# Side-chain replacements in a minibinder against a clostridial riboflavin kinase

An arginine, flanked in sequence by a glutamate and a valine, offers a binder both a positive charge and a long, partly hydrocarbon side chain. It lies in a site formed from loops of a riboflavin kinase from Clostridia, the target of the 68-residue minibinder examined here. All structures and effects on binding come from computed models of the complex, and none is measured.

Target sequence: MKEQFSFTGRVIEGHHLGHTLGFPTANIVVTPGERVPSFGVYAAWVTLPDGSRHAAVTNLGVRPTVEEAGALWVESYLLDFSGDLYGQELTVTLCHFLRPEQRFPSVEALRQAIAKNADEARALLLGEKETPASEDP

Starting binder sequence: SIDVNKMSLDEVIELIKEIAKDILENGSEKTKKILLILLKKFIKYVKEGNEDMAYTYAQYIHKLYQMQ

Structure prediction before any mutation:
Amino acid sequence: MKEQFSFTGRVIEGHHLGHTLGFPTANIVVTPGERVPSFGVYAAWVTLPDGSRHAAVTNLGVRPTVEEAGALWVESYLLDFSGDLYGQELTVTLCHFLRPEQRFPSVEALRQAIAKNADEARALLLGEKETPASEDP
Amino acid sequence: SIDVNKMSLDEVIELIKEIAKDILENGSEKTKKILLILLKKFIKYVKEGNEDMAYTYAQYIHKLYQMQ
Repeated sequence: MKEQFSFTGRVIEGHHLGHTLGFPTANIVVTPGERVPSFGVYAAWVTLPDGSRHAAVTNLGVRPTVEEAGALWVESYLLDFSGDLYGQELTVTLCHFLRPEQRFPSVEALRQAIAKNADEARALLLGEKETPASEDP
Repeated sequence: SIDVNKMSLDEVIELIKEIAKDILENGSEKTKKILLILLKKFIKYVKEGNEDMAYTYAQYIHKLYQMQ
């Protein structure tokens, strides 16, 4: 069974969520020719044209319209990266499913969810261990 | 919640029938148009035995429903 999916596309201007969250975002749209994995949020690798690879939190979903009913949206928030990704062709490789898609009541709730997903992705992809809840003295 | 990829094809077909009925009875005109496009593809791939693409379009239809 294929457990790892990759999607290649050129970064487009979508919704400007990165300005609000403080994370660079890289959104690509693809037309799949095979089964796609379950929609939701993944720990992923984003590979840039220069061959460098960056850990990311990636949302896999759709925005159905009459014009593009079958378009798959791959929206990646790159961890510990700065730079302009608009117009670059990149490859997103999904590694670990983290959660289903969710609606959030506020931008702050969304930011907290992404921060939690970022900690999970660092643990899974970079070998960083999540610290148990022992922060209180 | 429901993960289409973890269901059997028979279960998926029944889910899609239920979703289609509800959207056709209660959905907006725009949602109905999108449903019919997606449903045509889903049915085509089921008839062709292309399960991978049938599951892909079932996920699209399920997501359309969730967005109502």

The starting binder lays its third helix across the target's Gly33 to Phe39 and over Val62 and Pro64. Its second helix meets the target's Pro64 to Ala69, and an N-terminal loop hydrogen bonds to the target's Ser38. Every replacement is made in the binder, and each mutant is compared with the baseline, the best design up to that point.

## Valine in place of Tyr60

For the mutant with valine in place of Tyr60, predicted affinity improves. In the third helix, the tyrosine rests against the target's Phe39, Val62 and Gly70 and hydrogen bonds to the Gly70 backbone. Valine keeps only Val62, but the binder's Thr56 now reaches the target's Pro32, suggesting that a compact side chain lets the helix settle more favorably. Val60 enters the baseline.

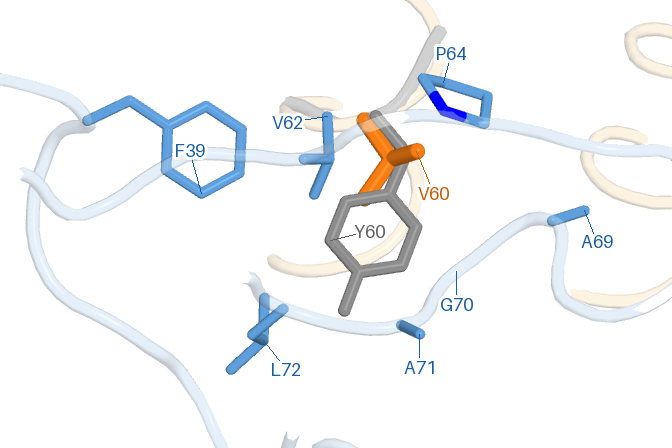
Valine in place of Tyr60 near the target's Phe39, Val62 and Gly70, with the old side chain gray, the new one orange and target residues blue. Here and below, any dashes link polar atoms that lie close in one sampled model; the text follows the consensus of the predictions, so the two can differ.

## Phenylalanine in place of Ile34

When phenylalanine is modeled in place of Ile34, the complex is strongly destabilized. Both side chains extend from the second helix to the target's Pro64, Thr65 and Val66, so the contacts do not explain the loss. A rigid ring may fit this surface less well than a branched aliphatic group. Ile34 stays.

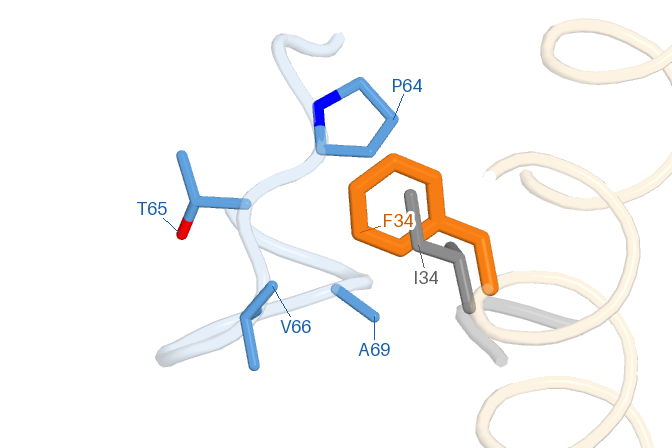
Phenylalanine in place of Ile34, beside the target's Pro64, Thr65 and Val66.

## Histidine in place of Thr56

The predicted affinity conferred by histidine in place of Thr56 falls far below the baseline's. The threonine, in the third helix, touches the target's Pro32 and Val36 and hydrogen bonds to the backbone of Glu34 and Val36. The mutant cannot be placed reliably on the target, perhaps because an imidazole is too bulky so near the main chain. It is discarded.

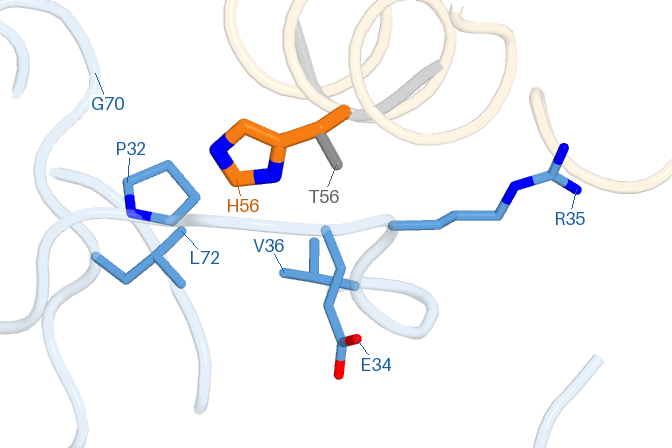
Histidine in place of Thr56, laid onto the earlier pose near the target's Pro32, Glu34 and Val36.

## Glutamate in place of Asp3, alanine in place of Gly27 and valine in place of Thr56

For the mutant combining Glu3, Ala27 and Val56, computed affinity rises. Glu3 preserves the hydrogen bond to the target's Ser38, and loop position 27 has no lasting target contact before or after. Val56 gives up threonine's backbone hydrogen bonds but keeps the target's Pro32 and Val36 and adds Arg35. Nonpolar packing may suit this spot, although this mutant cannot separate the three effects. All three are carried forward.

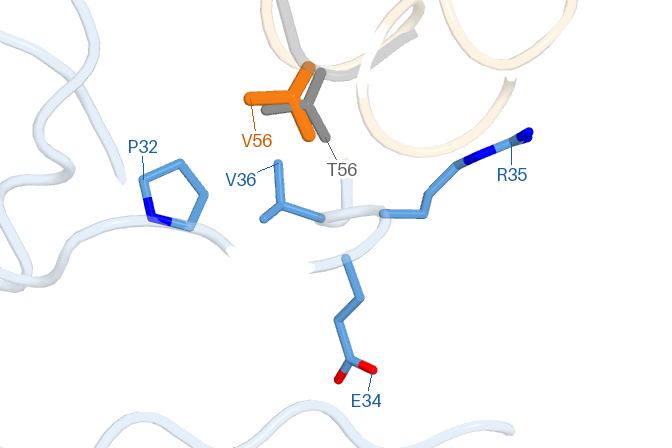
Valine in place of Thr56, among the target's Pro32, Glu34, Arg35 and Val36.

## Valine in place of Ile34

When valine is modeled in place of Ile34, the complex is essentially unaffected. Though one carbon shorter, valine still covers the target's Pro64, Thr65 and Val66, so either branched residue appears adequate. With no clear gain, the baseline keeps isoleucine.

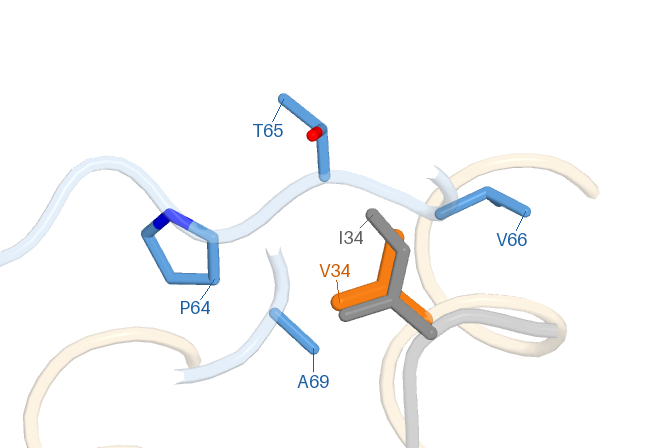
Valine in place of Ile34, facing the target's Pro64, Thr65 and Val66.

## Leucine in place of Gln66

The affinity predicted with leucine in place of Gln66 roughly equals the baseline's. Near the end of the third helix, either residue only grazes the target's Arg103, which probably explains why polarity matters little here. The leucine is not adopted.

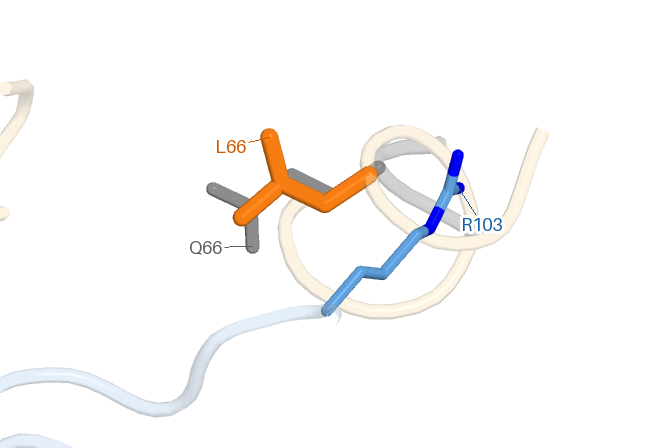
Leucine in place of Gln66, near the target's Arg103.

## Asparagine in place of Leu38, phenylalanine in place of Met53 and leucine in place of Val60

For the mutant carrying Asn38, Phe53 and Leu60, predicted affinity declines steeply. In the baseline, Leu38 meets the target's Ala69, Met53 lies along its Pro32 to Glu34, and Val60 touches its Phe39 and Val62. No dependable binding arrangement emerges for the mutant. Crowding by the two enlarged side chains is plausible, but no one replacement can be blamed, and none is kept.

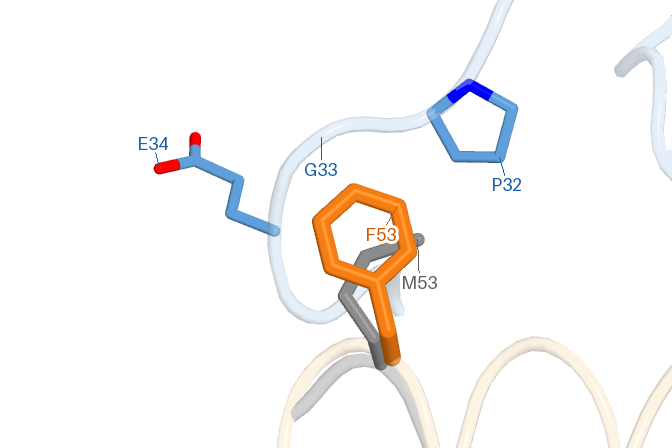
Phenylalanine in place of Met53, laid onto the earlier pose by the target's Pro32, Gly33 and Glu34.

## Alanine in place of Leu38 and lysine in place of Met67

When Ala38 and Lys67 are modeled together, the complex is greatly destabilized. Alanine loses leucine's contact with the target's Ala69, while lysine, like methionine, lies against its Pro64. The binder shifts, and its Asn5 no longer hydrogen bonds to the target's Val36 backbone. Either the lost packing or a new positive charge beside proline could be responsible. The baseline is unchanged.

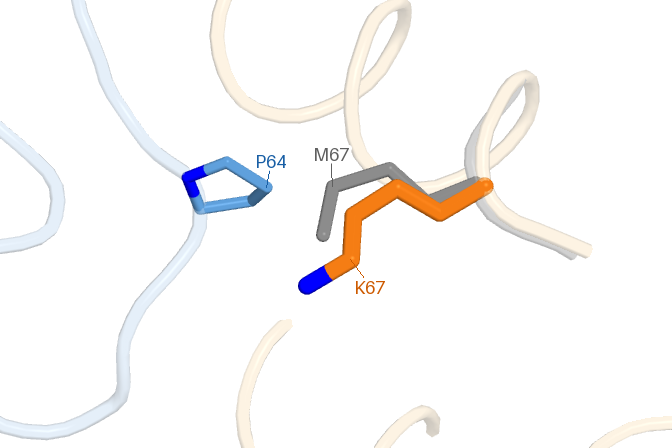
Lysine in place of Met67 near the target's Pro64, with the old binder laid onto the new pose.

## Aspartate in place of Glu3 and alanine in place of Leu38

The predicted affinity conferred by Asp3 with Ala38 exceeds the baseline's. Aspartate maintains the hydrogen bond to the target's Ser38, and alanine just brushes its Ala69. Elsewhere, the binder's Gln59 gains contact with the target's Ser38, and Lys63 hydrogen bonds to the target's Val62 backbone. Credit cannot be divided, but Ala38 is evidently tolerated, which casts suspicion on Lys67 in the preceding mutant. Asp3 and Ala38 join the baseline.

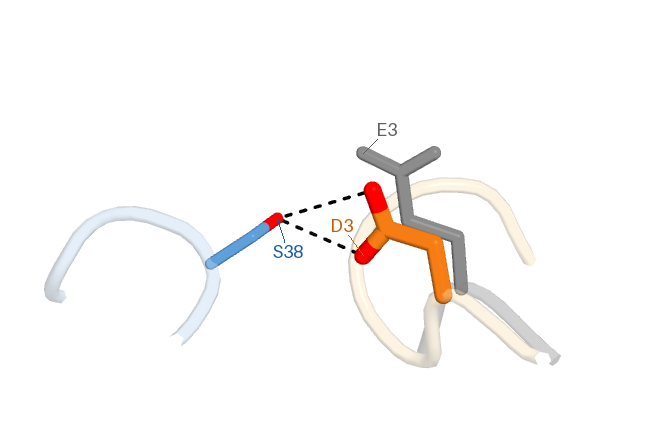
Aspartate in place of Glu3, beside the target's Ser38.

## Leucine in place of Met53 and aspartate in place of Tyr55

For the mutant with Leu53 and Asp55, both in the third helix, computed affinity drops sharply. Of methionine's partners on the target, Pro32, Gly33 and Glu34, leucine retains only Pro32. Aspartate loses tyrosine's packing against the target's Arg35 and, despite its opposite charge, forms no salt bridge with it. The binder moves, and its Asp3 releases the target's Ser38. Poorer coverage of this loop is a likely cause, and the pair is dropped.

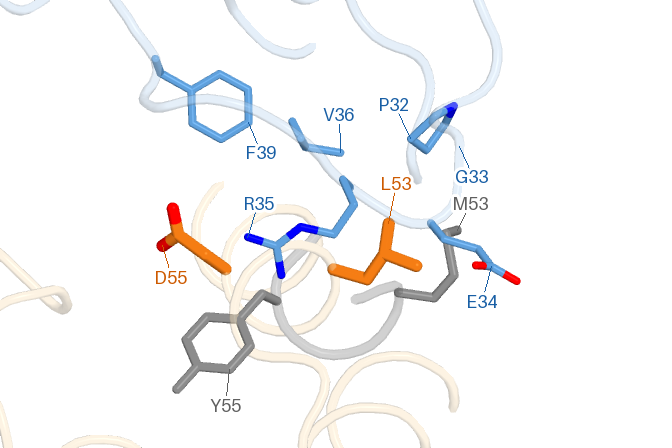
Leucine in place of Met53 and aspartate in place of Tyr55, along the target's Pro32 to Val36 and Phe39.

## Aspartate in place of Val60

When aspartate is modeled in place of Val60, the complex is severely destabilized. The valine now lies against the target's Val62 and Pro64, whereas the mutant's position on the target is uncertain. A carboxylate here would probably shed water without finding a polar partner. Val60 remains.

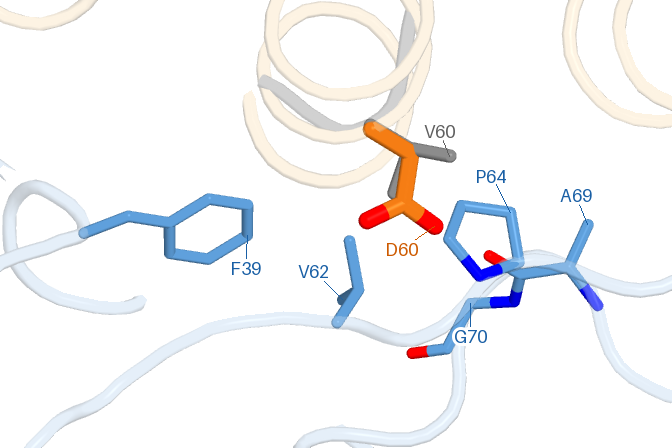
Aspartate in place of Val60, laid onto the earlier pose near the target's Phe39, Val62 and Pro64.

## Valine in place of Ile34 and histidine in place of Gln59

The affinity expected from Val34 with His59 trails the baseline's by a wide margin. Val34 keeps the same partners as isoleucine and was neutral on an earlier baseline, which points toward position 59 in the third helix. Glutamine there hydrogen bonds to the backbone of the target's Pro37 and Phe39. Histidine leans on Val36 and Phe39 without those bonds, presumably lacking the amide's reach and geometry. Neither replacement is retained.

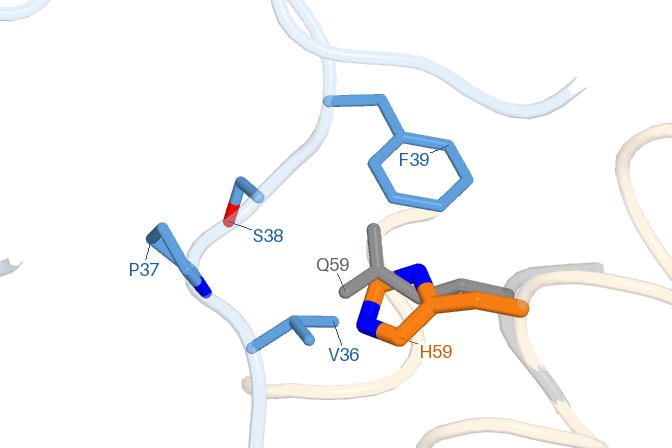
Histidine in place of Gln59, beside the target's Val36, Pro37, Ser38 and Phe39.

## Leucine in place of Ala38 and threonine in place of Val56

For the mutant restoring Leu38 and Thr56, predicted affinity declines. Leucine regains the target's Ala69, and threonine recovers its hydrogen bonds to the backbone of the target's Glu34 and Val36 while losing Arg35. The binder's Tyr57 and Val60 also leave the target's Gly70 and Pro64, respectively. The restored contacts apparently do not repay these losses, and the baseline stands.

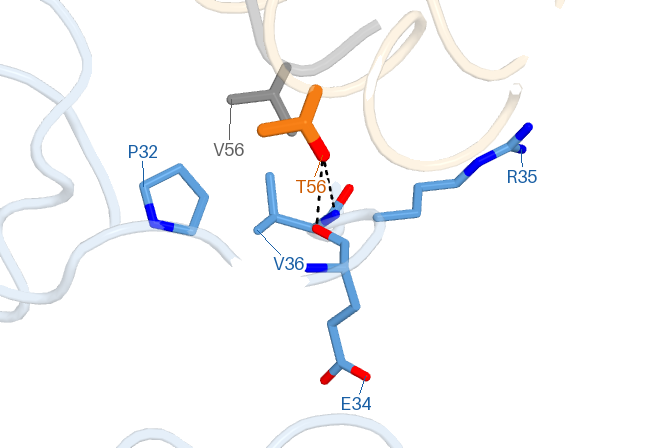
Threonine in place of Val56, near the target's Pro32, Glu34, Arg35 and Val36.

## Lysine in place of Met53 and methionine in place of Tyr55

When Lys53 and Met55 are modeled together, the complex is markedly destabilized. Lysine touches the target's Glu34 but gives up Pro32 and Gly33, and Met55 fails to hold its Arg35. Placing a positive charge near the glutamate seems a poor exchange for the packing lost at both positions. The mutant is set aside.

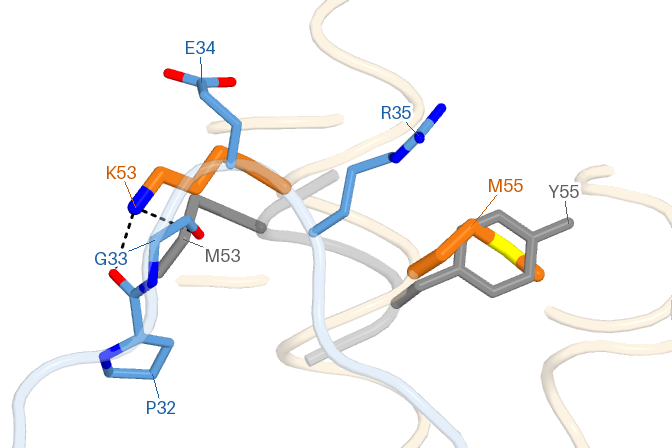
Lysine in place of Met53 and methionine in place of Tyr55, along the target's Pro32 to Arg35.

## Threonine in place of Val56

The predicted affinity conferred by threonine in place of Val56 lies far below the baseline's. Threonine again trades contact with the target's Arg35 for backbone hydrogen bonds, and the binder's Val60 again loses the target's Pro64. This isolates a preference for valine, perhaps because a buried hydroxyl costs more than its bonds return. The loss was smaller with Leu38 present, so alanine at 38 is not necessarily better in every setting. Val56 stays.

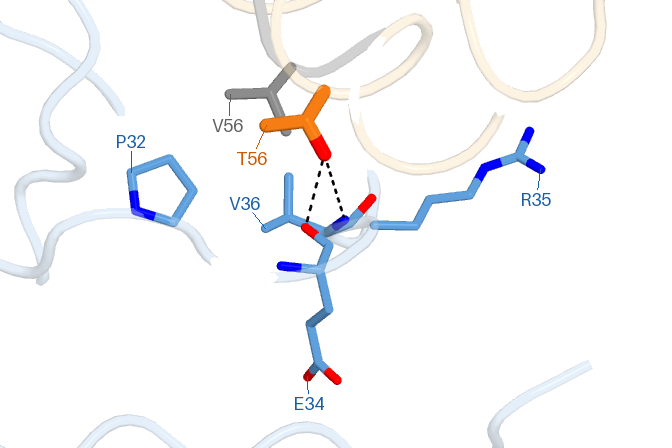
Threonine in place of Val56, with the target's Pro32, Glu34, Arg35 and Val36.

## Arginine in place of Glu51, methionine in place of Tyr55 and histidine in place of Tyr57

For the mutant with Arg51, Met55 and His57, computed affinity falls heavily. Glu51 has marginal contact with the target's Arg35 and Tyr55 rests on it, but neither successor engages it. Tyr57 covers the target's Ala69 and Gly70, whereas histidine only skims Gly70, and the binder changes position. Charge repulsion and lost aromatic surface may both contribute. None of the three is kept.

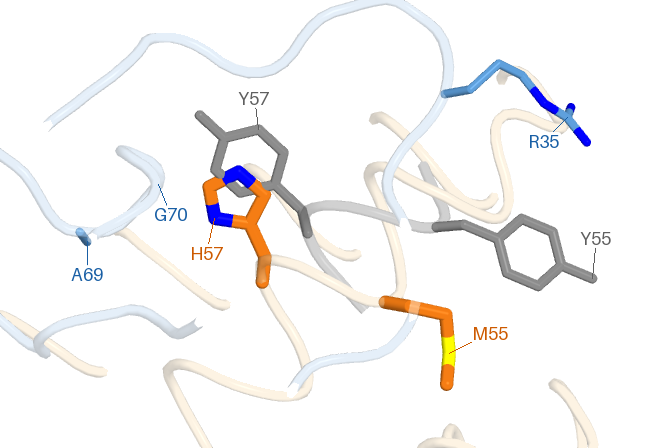
Histidine in place of Tyr57 and methionine in place of Tyr55, near the target's Arg35, Ala69 and Gly70.

## Histidine in place of Tyr55 and alanine in place of Val60

When His55 and Ala60 are modeled together, the complex is much less stable. Histidine makes no persistent contact where tyrosine met the target's Arg35. Alanine gives up valine's packing on the target's Val62 and Pro64 and makes only glancing contacts, so it may be too small, though its separate effect is unknown. The baseline is retained.

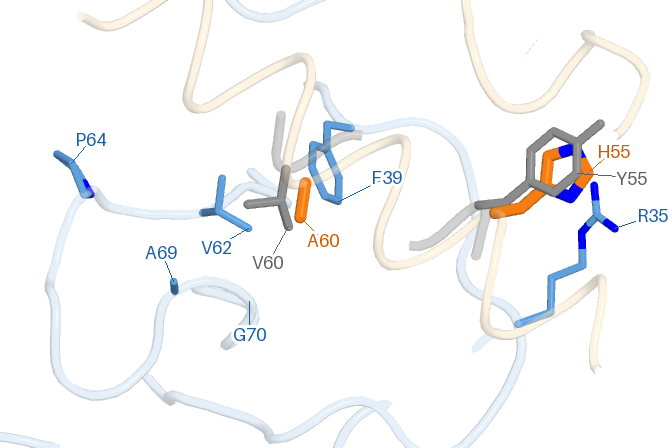
Alanine in place of Val60 and histidine in place of Tyr55, with the target's Arg35, Phe39, Val62 and Pro64.

## Isoleucine in place of Glu51, tryptophan in place of Met53 and glutamine in place of Met67

The affinity predicted for Ile51, Trp53 and Gln67 together is far weaker than the baseline's. Glu51 lies at the edge of the target's Arg35, Met53 follows its Pro32 to Glu34, and Met67 now shares a backbone hydrogen bond with its Arg103. The mutant has no trustworthy placement. Tryptophan's bulk against the loop is one possible cause among the three, and all are discarded.

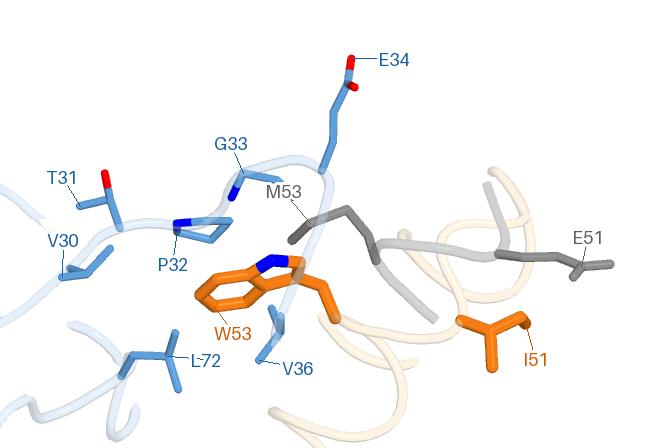
Tryptophan in place of Met53 and isoleucine in place of Glu51, laid onto the earlier pose near the target's Pro32, Gly33 and Glu34.

## Histidine in place of Tyr55

For the mutant with histidine in place of Tyr55, predicted affinity declines greatly. Histidine still lies against the target's Arg35, but the binder's Asp52 loses the target's Glu34 and Val60 loses its Pro64. Tyrosine's larger, electron-rich ring may be a better partner for arginine and help seat the helix. Because this replacement is so costly alone, the earlier loss cannot be assigned to Ala60. Tyr55 remains.

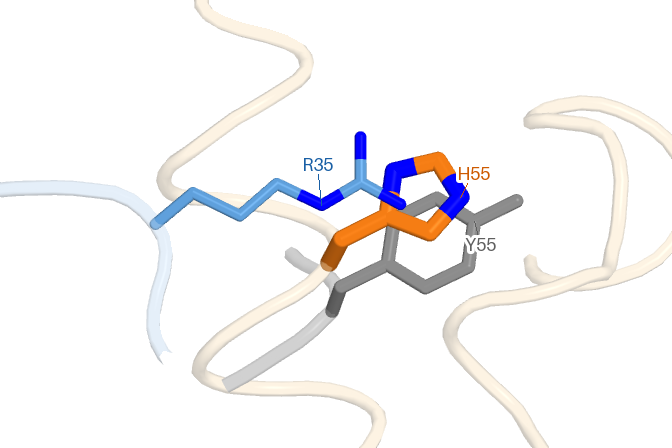
Histidine in place of Tyr55, beside the target's Arg35.

## The resulting design and what the target favors

The best design overall carries Ala27, Ala38, Val56 and Val60, with position 3 returned to aspartate. Its interface is modeled with confidence, and its predicted binding is far better than that of the starting binder.

Final binder sequence: SIDVNKMSLDEVIELIKEIAKDILENASEKTKKILLIALKKFIKYVKEGNEDMAYVYAQVIHKLYQMQ

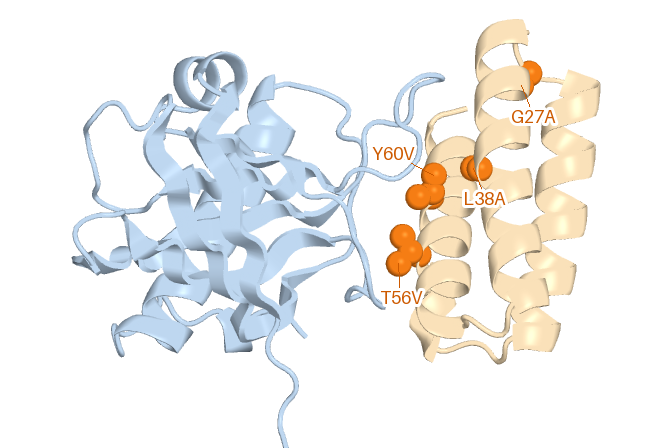
The final complex, with the target pale blue, the binder pale orange and side chains that differ from the start as orange spheres.

The predictions favor a third helix that presents compact, nonpolar side chains at 56 and 60, with valine against the target's Pro32, Arg35 and Val36 and again against its Val62 and Pro64. They also favor tyrosine at 55, lying on the target's Arg35 while the binder's Asp52 forms a salt bridge with it. Evidence from combined replacements, which is less direct, supports methionine at 53 along the target's Pro32 to Glu34 and glutamine at 59 to bond with its backbone. The binder's Asp3 and Asn5 at the target's Ser38, Tyr57 at its Gly70 and Lys63 at its Glu101 complete the modeled interface, though their individual worth is untested.

Position 34 accepts isoleucine or valine, position 38 can be small, and position 66 takes glutamine or leucine. The predictions disfavor aromatic rings at 34, 56 and 60, a hydroxyl at 56, a negative charge at 60, and giving up the tyrosine at 55.